Target, the MJ1316 RNA cyclic group end recognition domain-containing protein from a Thermoprotei archaeon (possibly a single domain): MTCVFYKYVVFRLRDFFNKVIWDPRERPEDYVVIFLSRGAPDDREIVSLKNLIKVYHRGFEIRTESGVKYIPFHRIIRIVNIREGKIIFSSPRLDKRDDEARKG

Starting nanobody, numbered sequentially rather than by an antibody scheme: EVQLVESGGGVVQPGGSLRLSCAASGSIFSRDQLAWYRQAPGKQRELVALIIEGRYTNSADSVKGRFTISRVNAKDTVYLQMNSLRPEDTALYYCYMTRETPYGQLEYWGQGTLVTVSS

Modelled complex:
Amino acid sequence: MTCVFYKYVVFRLRDFFNKVIWDPRERPEDYVVIFLSRGAPDDREIVSLKNLIKVYHRGFEIRTESGVKYIPFHRIIRIVNIREGKIIFSSPRLDKRDDEARKG
Amino acid sequence: EVQLVESGGGVVQPGGSLRLSCAASGSIFSRDQLAWYRQAPGKQRELVALIIEGRYTNSADSVKGRFTISRVNAKDTVYLQMNSLRPEDTALYYCYMTRETPYGQLEYWGQGTLVTVSS
């Protein structure tokens, strides 16, 4: 077991999303976002940034199977680079819950 | 404390199939991120397959369509189904888990299981 400190002490979500949408060296399909979504299983929803439409000051628009959805940055729980297998953002407030109560 | 133990490696002919298992000695949470990595002689360790939130899966381009990761929550076990095996898939395969905690990210590695694809 190894404890790893977060590598993104000053991580700015707006800058990240803008980089994904505008930097041709980024592959949007490499990223998935887990966010708080009431009504979804476990109140968590996962979307691929392949479907990212537009970035705003405090959130982003993404296409889902139910249509275009606006997601505020403060609802983001985690962002994962699925090609590298790395968690690149984890919300200090939303992603630190103990999951042991949910194990059957 | 979680310990990961891989099994199921062995020698197989090209075109064959193998299923790797990774047993956790402790509980795996639904939100833990699980993966398989592999390392061939003389190469860097590479991601093979990833499962997120117990349901979202992705496989590396080199094995896409041939390798599938899955997990069985009730058994604290992760699998890698390997089909249409090729000599270049020969490698030591590692089970890997990350867990987010209030104090940081915990990383767990298994010891590895050897897969040899040889005629």
């Amino acid at each position: 077991m190894t404890c790893v400190f977060y590598k993104y002490v000053v991580f700015r979500l707006r800058d990240f999303f803008n980089k994904v949408i505008w930097d041709p060296r980024e592959r949007p399909e490499d990223y998935v976002v887990i966010f708080l979504s009431r009504g979804a299983p476990d109140d968590r929803e996962i979307v691929s940034l392949k479907n990212l439409i537009k970035v705003y000051h405090r959130g982003f628009e993404i296409r889902t199977e139910s249509g275009v959805k606006y997601i505020p940055f403060h609802r983001i729980i985690r962002i994962v680079n699925i090609r590298e297998g790395k968690i690149i953002f984890s919300s200090p407030r939303l992603d630190k819950r103990d999951d042991e109560a949910r194990k059957g | 404390e979680v310990q990961l133990v891989e099994s199921g490696g062995g020698v197989v002919q090209p075109g064959g199939s193998l299923r790797l298992s990774c047993a956790a000695s402790g509980s795996i949470f639904s939100r833990d991120q699980l993966a398989w990595y592999r390392q061939a002689p003389g190469k860097q360790r590479e991601l093979v397959a990833l499962i997120i939130e117990g349901r979202y899966t992705n496989s590396a381009d080199s094995v896409k369509g041939r390798f599938t990761i899955s997990r069985v929550n009730a058994k604290d076990t992760v699998y890698l189904q390997m089909n249409s095996l090729r000599p270049e898939d020969t490698a030591l395969y590692y089970c890997y888990m990350t867990r987010e905690t209030p104090y940081g990210q915990l990383e767990y590695w298994g010891q590895g299981t050897l897969v040899t694809v040889s005629s």

The target site is a hydrophobic strand surface (Val32, Ile34, Ile46, Val80, Ile82, Ile87) beside a charged region that includes Asp42, Arg44, Arg78 and the C-terminal tail. All structures and binding effects here are computed, not measured. Each variant edits the parent, the best design so far.

## Variant 1

Ile28Gln + Leu50Val changes a CDR1 residue that grazes target Lys103 and a CDR2 residue packed against target Ile82 and Gly85. The variant is a much poorer predicted binder. No reliable pose emerges; valine may be too short to reach Leu50's partners.

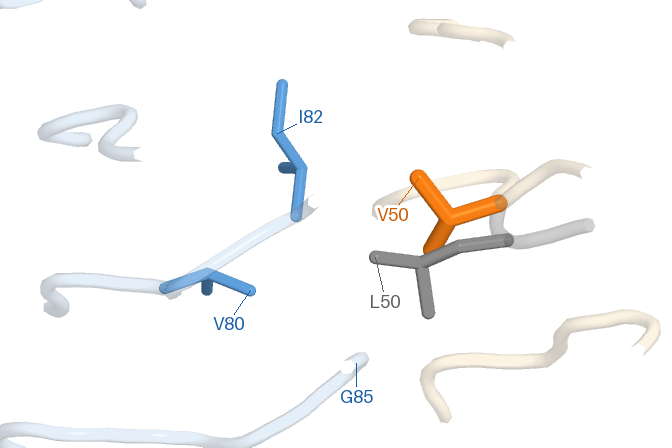
Leu50Val near target Val80, Ile82 and Gly85, with the old side chain gray, the new one orange and target residues blue. These views use one predicted model apiece and draw its polar contacts as dashes; the text follows the consensus of the predictions, so the two can differ.

## Variant 2

Leu50Ile + Arg55Leu edits the same leucine and a CDR2 arginine that hydrogen-bonds to the backbone of target Arg44. The pair is expected to hurt badly. Ile50 keeps target Ile82 but loses Gly85, and Leu55, with no polar side chain, forfeits the hydrogen bond. Either loss could be responsible.

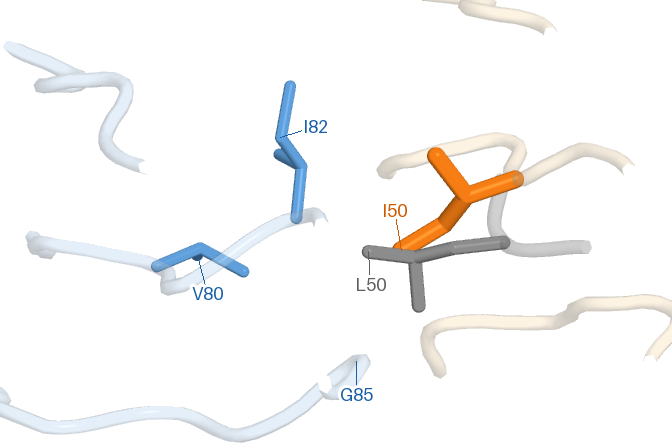
Leu50Ile beside target Val80, Ile82 and Gly85.

## Variant 3

In Phe29Leu + Glu107Leu, the CDR1 ring lies against target Glu100, while the CDR3 glutamate pairs backbones with target Thr2 and touches Val4. A far poorer predicted binder results. Leu29 has no stable partner and Leu107 only brushes target Thr2 and Cys3, suggesting that both edges of the interface loosen.

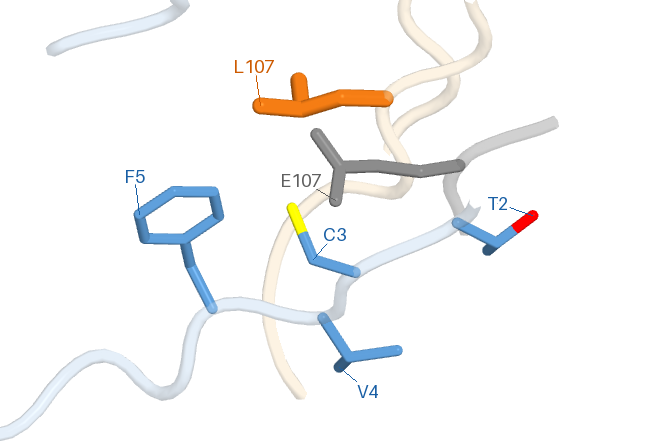
Glu107Leu beside target Thr2, Cys3, Val4 and Phe5.

## Variant 4

Arg31Ala + Arg55Ile replaces Arg55, with its hydrogen bond, and CDR1's Arg31, which salt-bridges target Asp42 and Asp99 but sits near Arg44, Arg97 and Arg102. These edits are expected to hurt greatly. The pose becomes uncertain, perhaps because neither new side chain can make polar contacts.

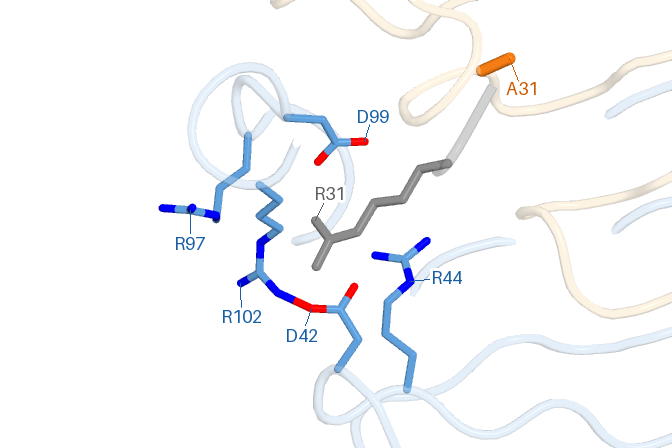
Arg31Ala, overlaid on the parent's pose, with target Asp42, Arg44, Arg97, Asp99 and Arg102.

## Variant 5

Ser27Leu + Ser30Arg changes CDR1 serines: the first skims target Lys103 and the second has no steady partner. This is a better predicted binder and becomes the parent. Arg30's backbone hydrogen-bonds to target Asp98, Leu27 makes no lasting contact, and binder Arg55 now packs against target Ile46. The loop may sit more favorably, but neither edit can be credited alone.

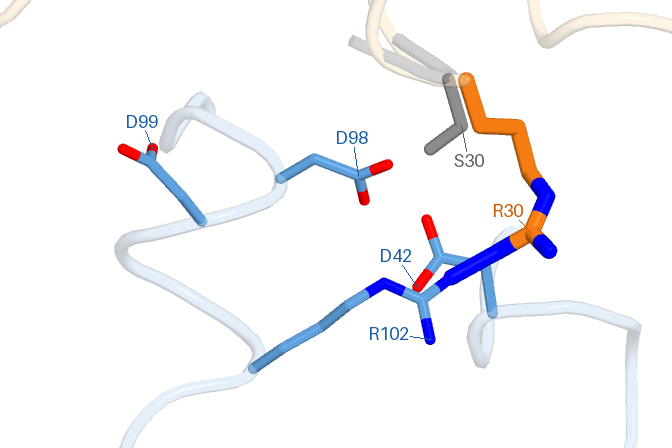
Ser30Arg near target Asp42, Asp98, Asp99 and Arg102.

## Variant 6

Gln33Ser + Thr101Ala shortens a CDR1 glutamine that hydrogen-bonds to target Gly85's backbone and rests on Ile87, plus an unengaged CDR3 threonine. The combination is expected to hurt substantially. Ser33 merely grazes target Arg78 and Ala101 stays unengaged, so losing glutamine's reach is the likelier cause.

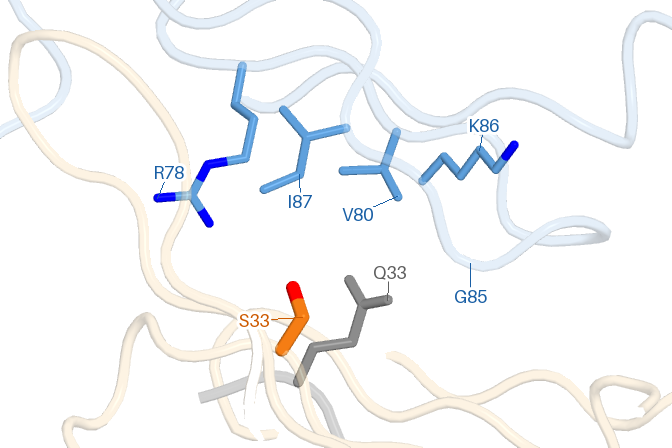
Gln33Ser near target Arg78, Gly85 and Ile87.

## Variant 7

Phe29Tyr + Arg30Glu alters neighbors that both contact target Asp98, by packing and by a backbone hydrogen bond respectively. The result is a much poorer predicted binder. Tyr29 moves to target Glu100 and Ala101, while Glu30 lies near target Asp42, whose like charge probably repels it.

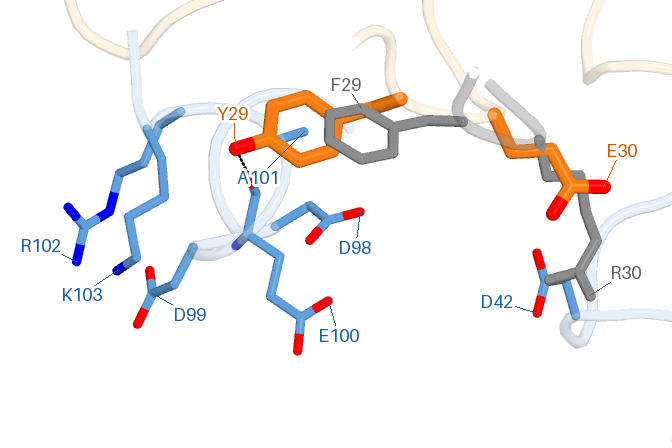
Phe29Tyr + Arg30Glu near target Asp42, Asp98, Glu100 and Ala101.

## Variant 8

Arg30Glu + Tyr56Val couples that charge reversal with replacing a CDR2 ring that spans target Val32 and Ile46. Together they are expected to hurt severely. Glu30 again faces target Asp42, Val56 reaches only Ile46, and binder Arg55 loses its hydrogen bond. Repulsion and thinner packing may both contribute.

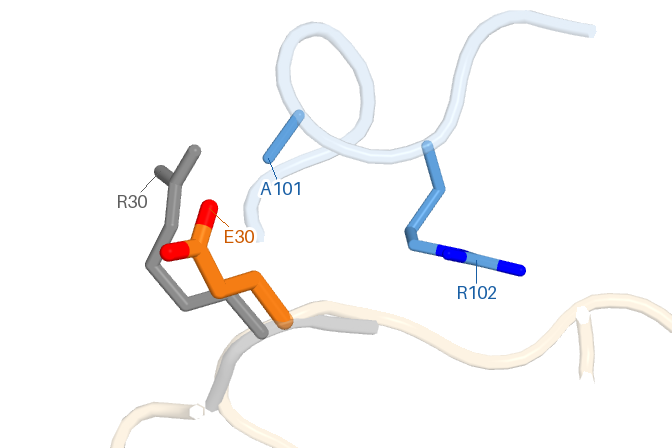
Arg30Glu, with the parent overlaid on the variant's pose, near target Ala101 and Arg102.

## Variant 9

Arg55Trp + Asn58Leu edits CDR2, where Arg55 now lies along target Pro41 and Ile46 while bonding to Arg44's backbone, and Asn58 touches target Ile82. Against the parent, this is a far poorer predicted binder. Both replacements make only glancing contact and the hydrogen bond disappears, so added hydrophobicity seems no substitute for fit.

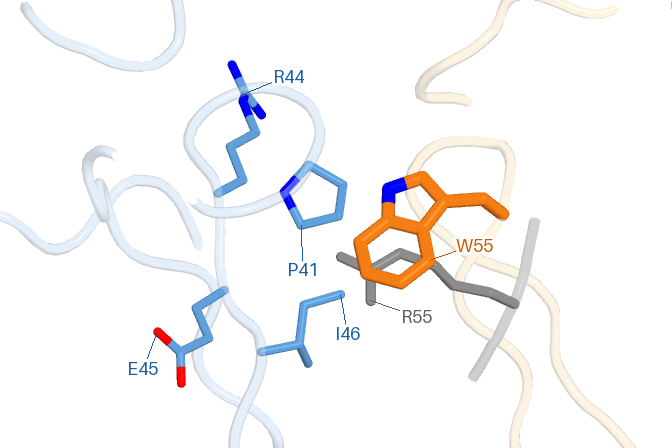
Arg55Trp beside target Pro41, Arg44, Glu45 and Ile46.

## Variant 10

Arg31Met + Leu50Ile removes an arginine that, in this parent, salt-bridges target Asp42 and bonds to Arg78 and Lys96, along with the leucine on target Ile82 and Gly85. The edits are expected to hurt considerably. The pose shifts, leaving Met31 without a steady partner and Ile50 barely on target Ile82. Uncharged methionine probably cannot anchor CDR1 here.

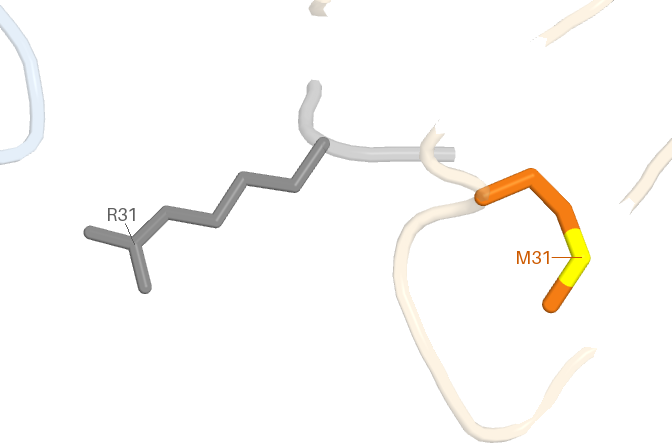
Arg31Met, with the parent overlaid on the variant's pose and no target residue close enough to draw.

## Variant 11

Arg30Ser + Arg55Ile restores the original serine where Arg30 bonds to target Asp98, and replaces the arginine contacting target Pro41, Arg44 and Ile46. This makes a much poorer predicted binder. Neither new residue holds a stable contact, which suggests that at least one of these arginines matters.

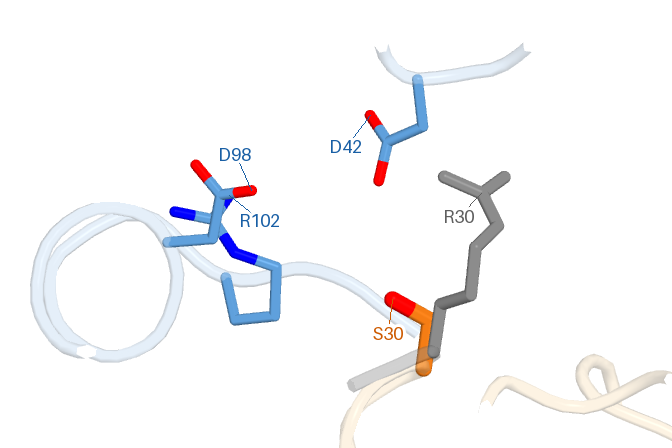
Arg30Ser near target Asp42, Asp98 and Arg102.

## Variant 12

Tyr56Met + Pro102Leu swaps the ring on target Val32 and Ile46 and a CDR3 proline with no steady contact. The changes are expected to hurt a great deal. In a shifted pose, Met56 touches target Ile46 and Ile82, Leu102 skims Lys96, and binder Arg31 loses its salt bridge. A flexible chain may position CDR2 less well than a ring.

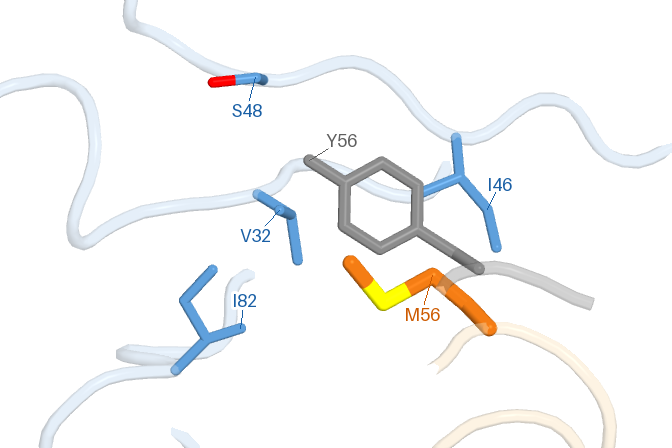
Tyr56Met among target Val32, Ile46, Ser48 and Ile82.

## Variant 13

Tyr56Ile + Glu100Asp changes that ring and shortens a CDR3 glutamate that hydrogen-bonds to target Ser90 and packs against Ile87 and Asp95. The variant is a far poorer predicted binder. With no dependable pose, lost reach at either position is only a guess.

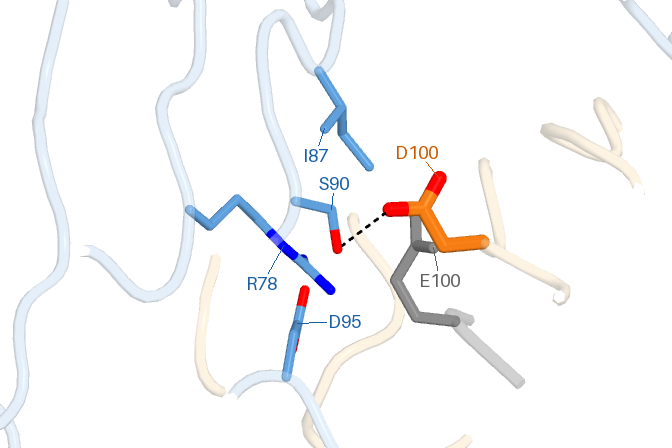
Glu100Asp near target Arg78, Ile87, Ser90 and Asp95.

## Variant 14

Leu50Phe + Tyr56Ile adds bulk against target Ile82 and Gly85 and trims it against Val32 and Ile46. The exchange is expected to hurt markedly. No convincing pose is found; phenylalanine may crowd the surface, or isoleucine may cover too little.

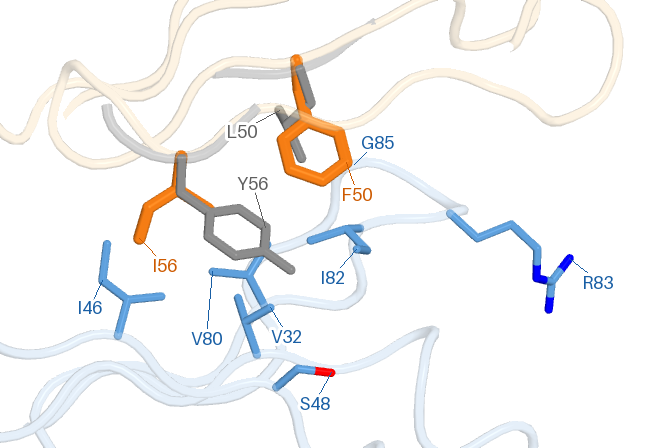
Leu50Phe + Tyr56Ile, overlaid on the parent's pose, near target Val32, Ile46, Ile82 and Gly85.

## Variant 15

Ile52Lys + Arg55Ser replaces the CDR2 isoleucine on target Val80 and the arginine bonded to target Arg44's backbone. A much poorer predicted binder follows. The pose is unresolved, plausibly because lysine puts charge against a hydrophobic patch and serine lacks arginine's length.

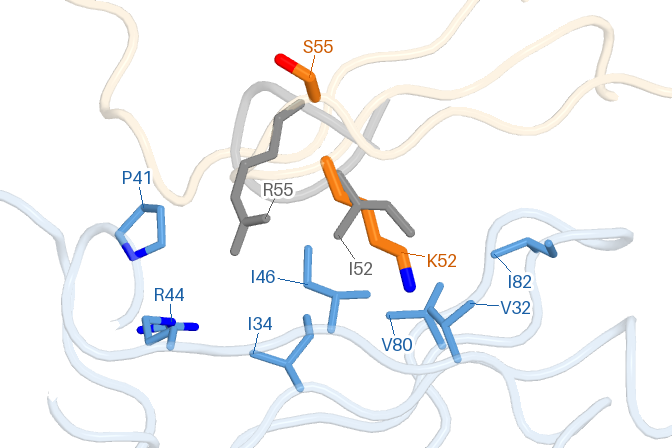
Ile52Lys + Arg55Ser, overlaid on the parent's pose, near target Pro41, Arg44, Ile46 and Val80.

## Variant 16

Arg31Asp + Ile52Leu reverses the charge of a residue paired with target Asp42 but close to Arg44, and reshapes the side chain on target Val80. The pair is expected to help, and this variant becomes the parent. Asp31 salt-bridges target Arg44, Arg78, Arg97 and Arg102, binder Arg30 now pairs with target Asp42, and Leu52 keeps Val80. Better charge matching is the likely reason, although Leu52's share is not isolated.

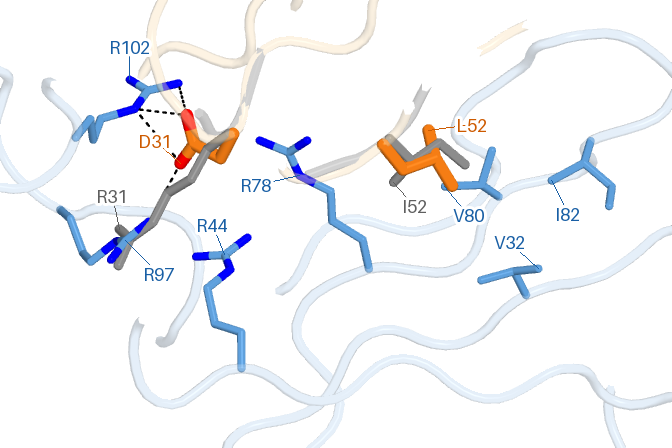
Arg31Asp + Ile52Leu with target Arg44, Arg78, Val80, Arg97 and Arg102.

## Variant 17

Asp31Met + Thr101Ser changes the aspartate among the target's arginines and the unengaged CDR3 threonine. It yields a far poorer predicted binder. Met31 finds no steady partner, Ser101 brushes target Asp98, and the pose shifts so that binder Asp32 pairs with target Arg78 and Arg97. This suggests the arginine cluster draws an acidic partner.

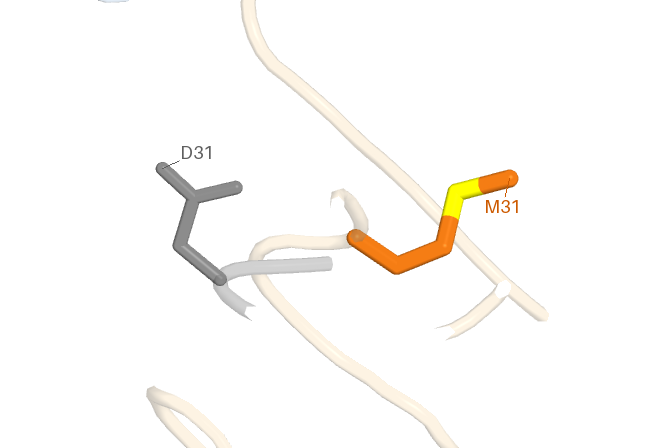
Asp31Met, with the parent overlaid on the variant's pose and no target residue within drawing range.

## What this target favors

Variant 16 is the best design. It carries Ser27Leu + Ser30Arg + Arg31Asp + Ile52Leu and is a far better predicted binder than the start, with a confidently modelled interface.

Final sequence: EVQLVESGGGVVQPGGSLRLSCAASGLIFRDDQLAWYRQAPGKQRELVALILEGRYTNSADSVKGRFTISRVNAKDTVYLQMNSLRPEDTALYYCYMTRETPYGQLEYWGQGTLVTVSS

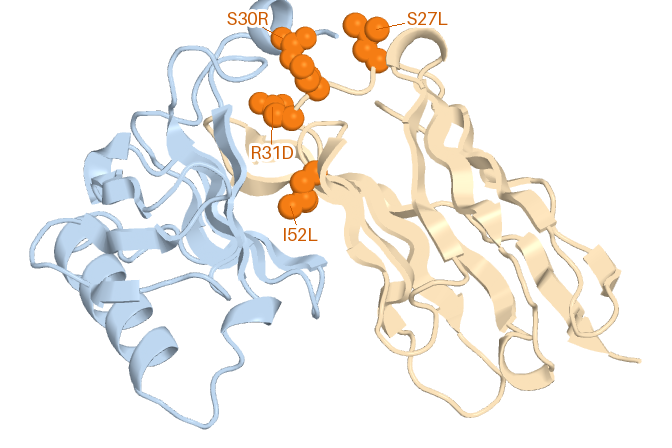
The final complex, with the target pale blue, the binder pale orange and side chains that differ from the start as orange spheres.

The predictions favor matched charges in CDR1: Asp31 facing the target's arginine cluster, and Arg30 pairing with target Asp42 and bonding to the tail's backbone. Binder Leu27 and Phe29 also pack against that tail.

On the strands, they favor close-fitting hydrophobic side chains: Leu50 on target Ile82, leucine or isoleucine at binder position 52 on target Val80, and Tyr56 across target Val32 and Ile46. Long polar side chains complete the interface, with binder Gln33 and Arg55 reaching the backbones of target Gly85 and Arg44, and binder Glu53 salt-bridging Arg44.

The predictions argue against an acid at binder position 30, methionine or alanine at 31, lysine at 52, shortening Gln33, and the replacements tried for Leu50, Arg55 and Tyr56. Every variant pairs its edits, so these preferences for individual positions remain inferences.